Engineer: The target is a heavy metal transporter from Bordetella flabilis, possibly a single domain of it: MVLQYHVPDMSCDHCVKVIGEAVSQAVEGATVQADLRSHTVRVAGTEDKTAVEAAIRSAGYTPAAV

The starting antibody Fv, numbered sequentially along each chain, is: VH: QVQLQESGPGLVKPSETLSLTCTVSGGSISDPYDYWGWIRQPPGKGLEWIGSISSSGSTKYNPSLKSRVTISVDTSKNQFSLKMNSMTAADTAVYYCAREGSFYKVTPDVSKTTYPAYWGQGTLVTVSS VL: QSALTQPPSVSGAPGQRVAISCTGSSAEISADNSVHWYQQLPRTAPKLLIYGNDIRPSGVPDRFSGSQSGTSASLVITGLQPEDEADYFCQSWDSSSNSAVFGTGTKVTVL

The predicted pose of the binder on its target:
Amino acid sequence: MVLQYHVPDMSCDHCVKVIGEAVSQAVEGATVQADLRSHTVRVAGTEDKTAVEAAIRSAGYTPAAV
Amino acid sequence: QVQLQESGPGLVKPSETLSLTCTVSGGSISDPYDYWGWIRQPPGKGLEWIGSISSSGSTKYNPSLKSRVTISVDTSKNQFSLKMNSMTAADTAVYYCAREGSFYKVTPDVSKTTYPAYWGQGTLVTVSS
Amino acid sequence: QSALTQPPSVSGAPGQRVAISCTGSSAEISADNSVHWYQQLPRTAPKLLIYGNDIRPSGVPDRFSGSQSGTSASLVITGLQPEDEADYFCQSWDSSSNSAVFGTGTKVTVL
């Protein structure tokens, strides 16, 4: 099961690190993949869409479920 | 729609330097997400990555070619270039330029890799006297 | 310099399933990196087929799928079509040399 978000304000290596750490800390067992060109964040190891979305928002980014 | 076009000589004499340029259109070479790469393919053989460069000028090279390869970027012309010294017949190949994307994985350490996402049409370079 | 190992060729009849393996050292393929796949039709440039182990770019049919486990990756083609006859290359990032490494290539023949 893989959750996917469009995060248009994720624009750099640092953005990826912050988002990934926030999700990993907030959701145990989650693994994060990102692609800067498509502004896509993929999260495996969880089905908790609300917790993942909240983690991305708390990191300061604007997720939209895909 | 990014387009990539290789240009340069199709014939190079042994021991001379190959100089190729890739012109990028429909997008900007200054994009911070991308790397700009060169890959070659000898006729009937496999693909060999030569190297890539970021918009800021940071380079990575295939270790087996590094001693004779230079990749450069000219942001004012929206171009990047390959120079390869000391050409031999073994260097005869189709040379491709490419836009490389970045892919990240966080587990929990961050890893970053690049991959040639969009390729030019390629240009054959023959090394012959 | 090493390359990722692929079978030289695989074949199948139309509609069948074929799989292409891609094997490397732990520096070349591991849980910390990803494998990408390219299709090269005759006399054309390679085209990105799969990236990040299993992600299909827009326009790639869902009969192409990828996976990675241990030091190996696999590209699977289901419902094999005549237009799938091509060379296929895997590519990873070798952490020990900080460089991209392509596989040896696999020719897919549709019988």

Analyst: All structures and binding effects here are computed, not measured.

Engineer: Should I expect VH D31→T with VH Y33→S to leave binding intact, or change it?

Analyst: The prediction is a large change for the worse. In CDR-H1, D31 forms a salt bridge with target R37, and Y33 rests against target S11 and L36. The variant has no reliable pose. Losing both charge and ring may unseat the loop, but their effects can't be separated.

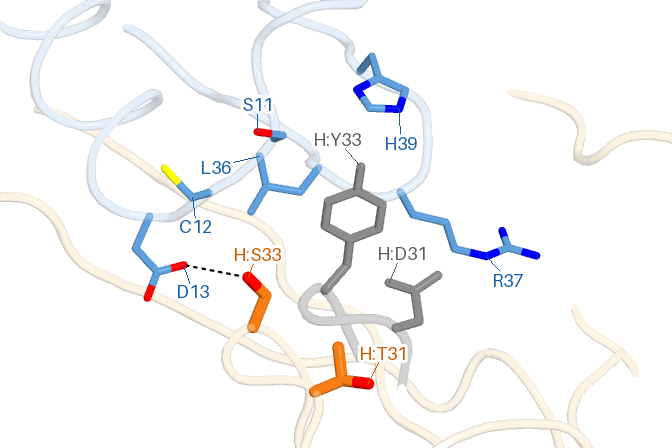
VH D31→T and Y33→S near target S11, L36 and R37, with old side chains gray, new ones orange and target residues blue. In every panel, a dashed line is a polar contact in that particular model; the description keeps to bonds found in a majority of the models.

Engineer: How does VH Y33→A with VH V106→D compare with the incumbent?

Analyst: It probably underperforms badly. V106, in CDR-H3, sits against target G20 and V32, sharing a backbone hydrogen bond with V32. Aspartate would put a charge on that nonpolar patch while alanine removes the Y33 ring. Either could explain why no dependable pose emerges.

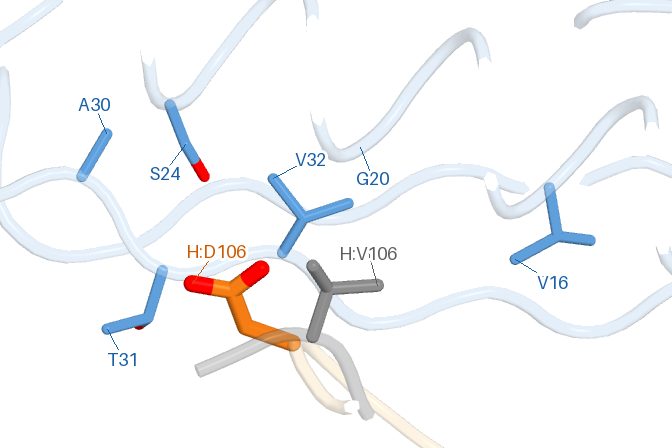
VH V106→D laid onto the earlier design's pose, near target G20 and V32.

Engineer: Would VH G101→R be expected to raise or lower binding?

Analyst: Lower it, the predictions say. This CDR-H3 glycine has no steady target contact, and with arginine the pose is uncertain. A bulky cation may be unwelcome near target R37.

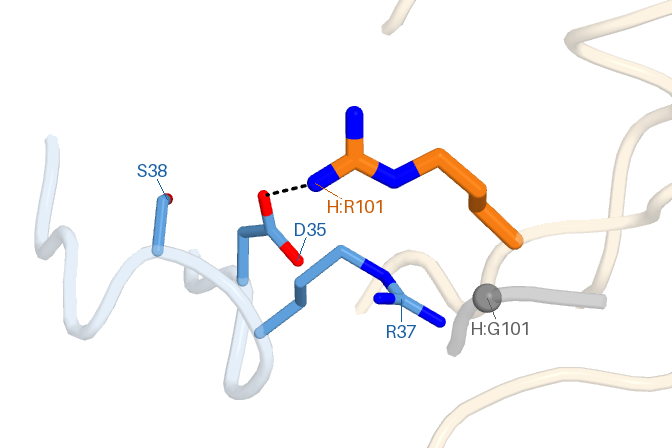
VH G101→R beside target D35, R37 and S38.

Engineer: Is VH T107→V an improvement?

Analyst: No, a predicted regression. Both residues touch target T31, so the contacts don't explain it. Valine has a similar shape, which hints that threonine's hydroxyl is useful.

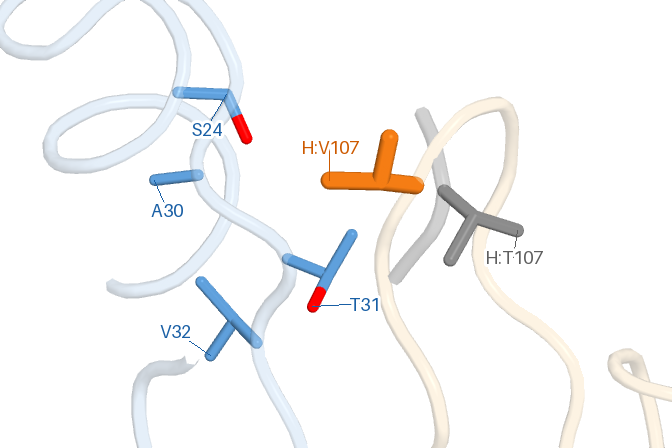
VH T107→V near target T31 and V32.

Engineer: Is VH Y104→K with VL D54→T a gain, a loss or neutral?

Analyst: A large predicted loss. Y104 lies across target D13, V16, A34 and L36, hydrogen bonding to D13 and, backbone to backbone, to A34. D54, in CDR-L2, forms a salt bridge with target R42. With ring and acid both gone, the complex can't be placed reliably, and either loss might be responsible.

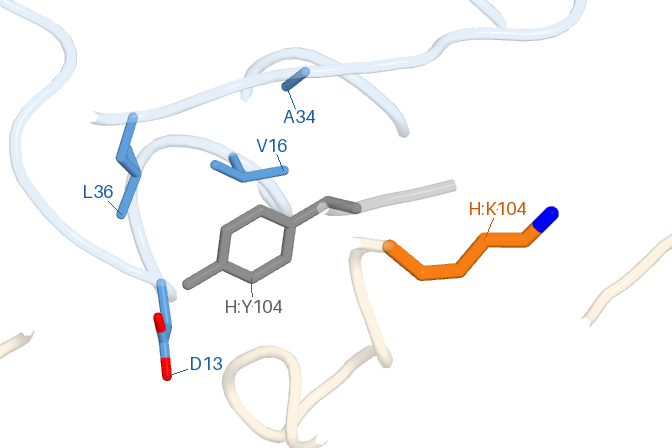
VH Y104→K laid onto the earlier design's pose, among target D13, V16, A34 and L36.

Engineer: Should I expect VH F103→I to change binding?

Analyst: Yes, for the better, as computed. Isoleucine keeps phenylalanine's contact with target Q33, and VH K105 and VL S34 gain hydrogen bonds to that glutamine. VH R99 stops pressing against target R37, and VH Y115 loses its hydrogen bond to target D35. The smaller side chain may let its neighbors close around Q33. This design becomes the incumbent.

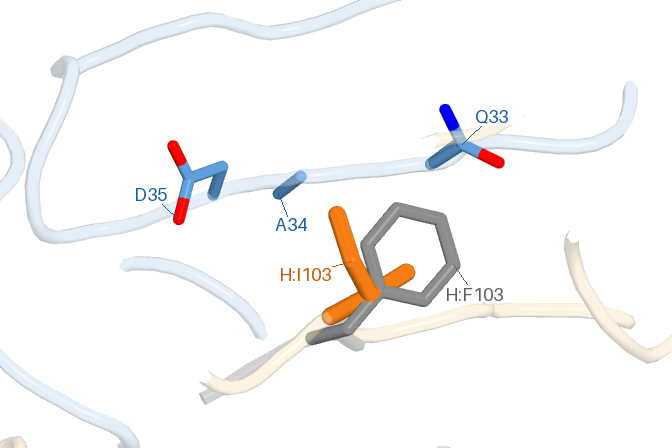
VH F103→I beside target Q33, A34 and D35.

Engineer: Evaluate VL G52→T against that incumbent.

Analyst: It probably falls far short. The CDR-L2 glycine's backbone hydrogen bonds to target Q33. Threonine touches target R42 instead, and VH K105 loses both its bond and its packing with Q33. A side chain here seems to disturb that arrangement.

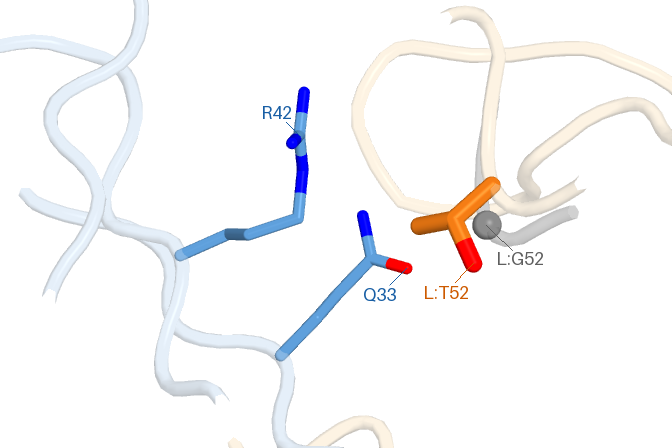
VL G52→T near target Q33 and R42.

Engineer: Is VH R99→K with VH V106→L predicted to raise or lower binding?

Analyst: Lower it sharply, most likely. Lysine retains the positive charge that R99 holds near target R37, and leucine may fit target G20 and V32 less neatly than valine. No trustworthy pose remains to tell those effects apart.

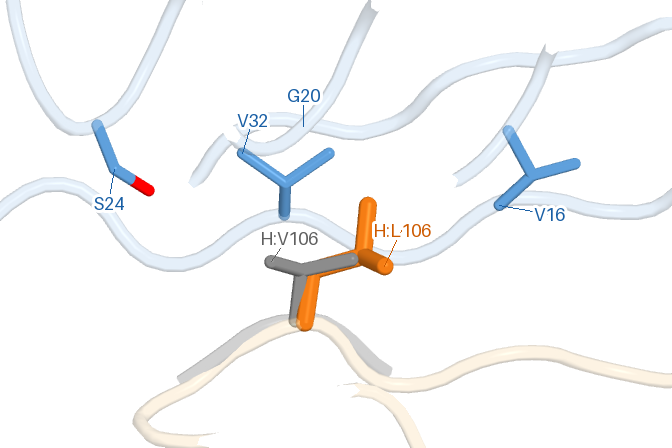
VH V106→L near target V16, G20 and V32.

Engineer: Does VH I103→R improve predicted binding?

Analyst: No, a severe regression is expected. Isoleucine nestles against target Q33, whereas arginine yields no convincing pose. A long, charged side chain may suit this spot poorly, with target R42 nearby.

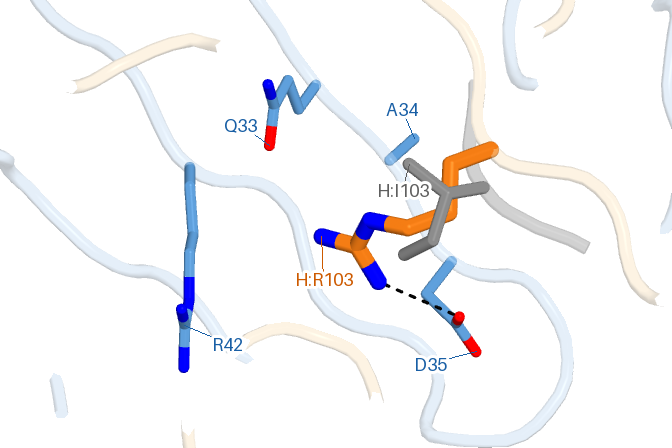
VH I103→R near target Q33, D35 and R42.

Engineer: How would you label VH Y33→F with VH V106→I?

Analyst: A predicted loss. F33 keeps target L36 and adds R37, while I106 keeps all of valine's contacts. The contacts leave the decline unexplained, and neither mutation is tested alone.

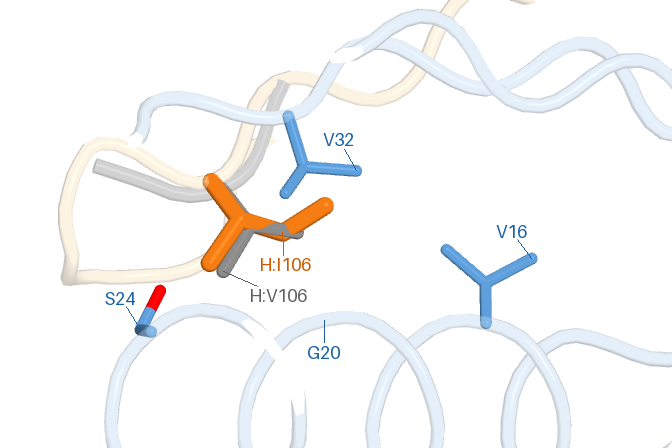
VH V106→I near target V16, G20 and V32.

Engineer: Should I expect VH P32→R with VH Y104→F to leave binding intact, or change it?

Analyst: Change it, for the better, as modelled. Proline has no steady target contact, but R32 hydrogen bonds to the backbone of target S11. F104 gives up the hydroxyl's bond to target D13 while keeping the ring contacts and the backbone bond to target A34. The gain belongs to the pair, and both carry forward with I103 as the incumbent.

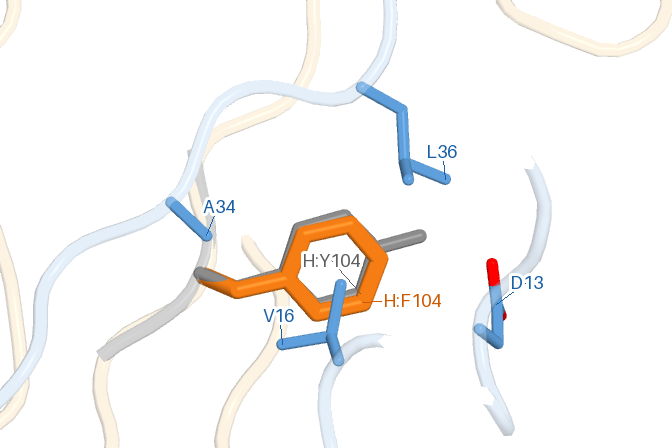
VH Y104→F among target D13, V16, A34 and L36.

Engineer: How does VL Y51→A with VL I55→Y compare with the incumbent?

Analyst: It probably does much worse. Framework Y51 only grazes target D35, and I55 leans on target R42. The variant's pose is unresolved. Removing one ring could undermine CDR-L2, or adding the other could crowd R42.

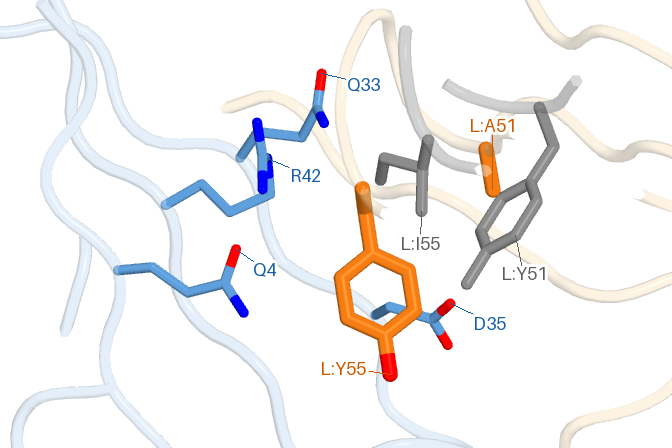
VL Y51→A and I55→Y near target Q33, D35 and R42.

Engineer: Would VL S34→N be expected to raise or lower binding?

Analyst: Lower it greatly, by the predictions. This CDR-L1 residue still hydrogen bonds to target Q33, and VL G52 gains a backbone bond to target R42. However, VH F104, K105 and T107 lose their packing with target A34, Q33 and T31, respectively. The larger amide may displace CDR-H3.

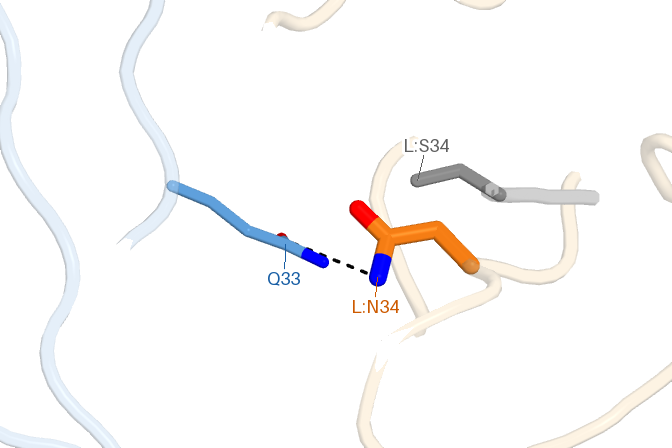
VL S34→N beside target Q33.

Engineer: Is VH G101→R with VH F104→Y an improvement?

Analyst: No, a computed regression. Tyrosine restores the bond to target D13. Glycine only brushes target R37, whereas R101 presses against it, positive charge beside positive charge. Repulsion would fit the earlier G101→R result, though tyrosine may contribute too.

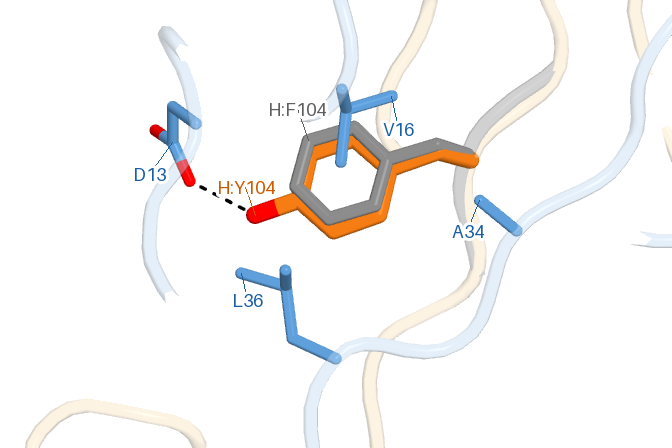
VH F104→Y among target D13, V16, A34 and L36.

Engineer: Gain, loss or neutral for VL G52→Y?

Analyst: A heavy predicted loss. Glycine now hardly reaches target Q33. Tyrosine contacts target Q33, D35, T40 and R42, hydrogen bonding to Q33 and R42, and VH picks up contacts too. Yet VH R32 loses its bond to target S11, VH Y33 leaves target R37, and VH K105 no longer lies against Q33. As with threonine, added bulk seems to shift the interface.

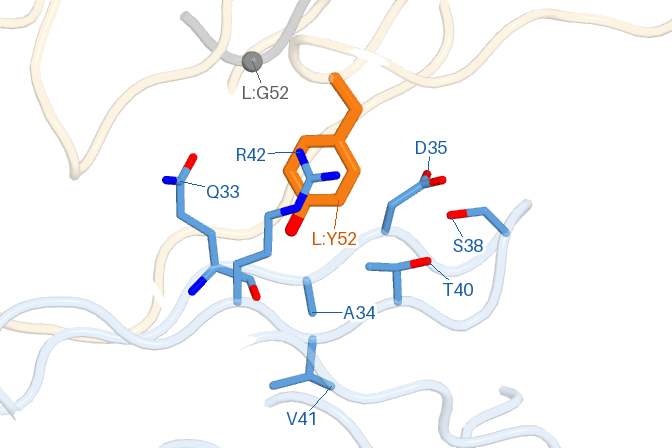
VL G52→Y near target Q33, D35, T40 and R42.

Engineer: Should I expect VL S34→G to change binding?

Analyst: Yes, it is predicted to be much worse. The hydrogen bond to target Q33 disappears. VL D32 picks up target T31 and Q33, while VH T107 and K105 lose their packing there. Since asparagine also fares poorly, serine's size and hydroxyl both seem to matter.

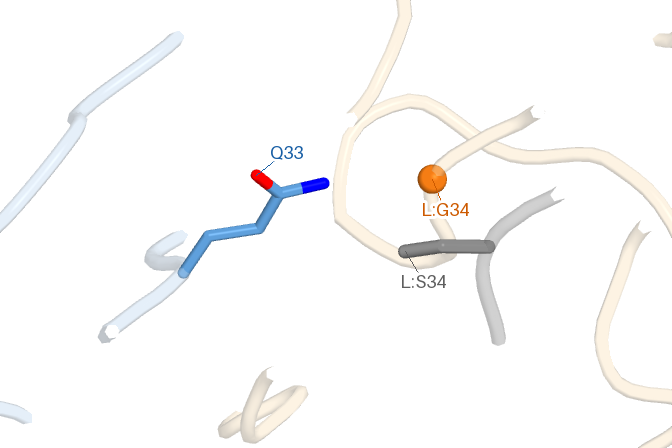
VL S34→G beside target Q33.

Engineer: Evaluate VH F104→Y with VL S34→N.

Analyst: It probably trails the incumbent by a wide margin. Y104 regains its bond to target D13, N34 keeps the bond to target Q33, and VL G52 bonds to target R42. VH K105 again loses its packing with Q33. S34→N alone does similar damage, so this says little about tyrosine.

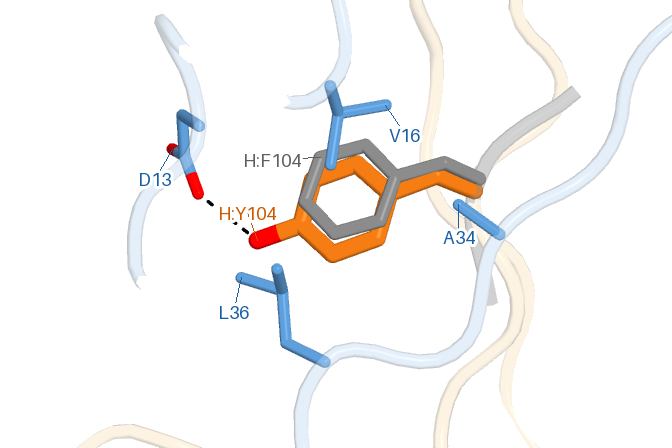
VH F104→Y near target D13, V16, A34 and L36.

Engineer: Which design is best overall?

Analyst: The one with VH P32→R, F103→I and Y104→F, predicted to bind far better than the start, with a confidently modelled interface: VH: QVQLQESGPGLVKPSETLSLTCTVSGGSISDRYDYWGWIRQPPGKGLEWIGSISSSGSTKYNPSLKSRVTISVDTSKNQFSLKMNSMTAADTAVYYCAREGSIFKVTPDVSKTTYPAYWGQGTLVTVSS VL: QSALTQPPSVSGAPGQRVAISCTGSSAEISADNSVHWYQQLPRTAPKLLIYGNDIRPSGVPDRFSGSQSGTSASLVITGLQPEDEADYFCQSWDSSSNSAVFGTGTKVTVL

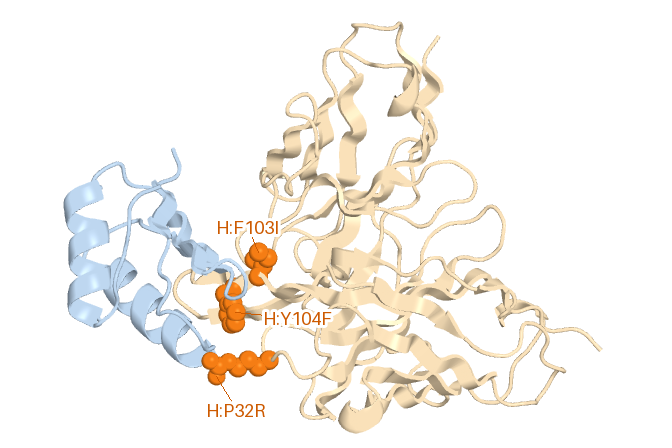
The final complex, with the target pale blue, the binder pale orange and side chains that differ from the start as orange spheres.

Engineer: What does this target want from a binder?

Analyst: The predictions favor a CDR-H3 whose backbone pairs with target V32 and A34. That loop does best with an aromatic ring at VH 104 over target V16 and L36, valine at VH 106 against target G20, and threonine at VH 107, though 104 and 106 change only alongside other mutations. Target Q33 prefers compact, nonpolar VH I103 beside it, with hydrogen bonds from VH K105 and small, polar VL S34.

Around that core, the best model has VH R32 reaching the backbone of target S11, VH Y33 covering target L36, and VH V110 and VL I55 touching target K17 and R42. Salt bridges join VH D34 to target R37, VH K112 to target D13, and VL D54 to target R42.

The predictions argue against arginine at VH 101 or 103, replacing VL G52 or resizing VL S34, and against new contacts that come at the expense of CDR-H3's fit around target Q33.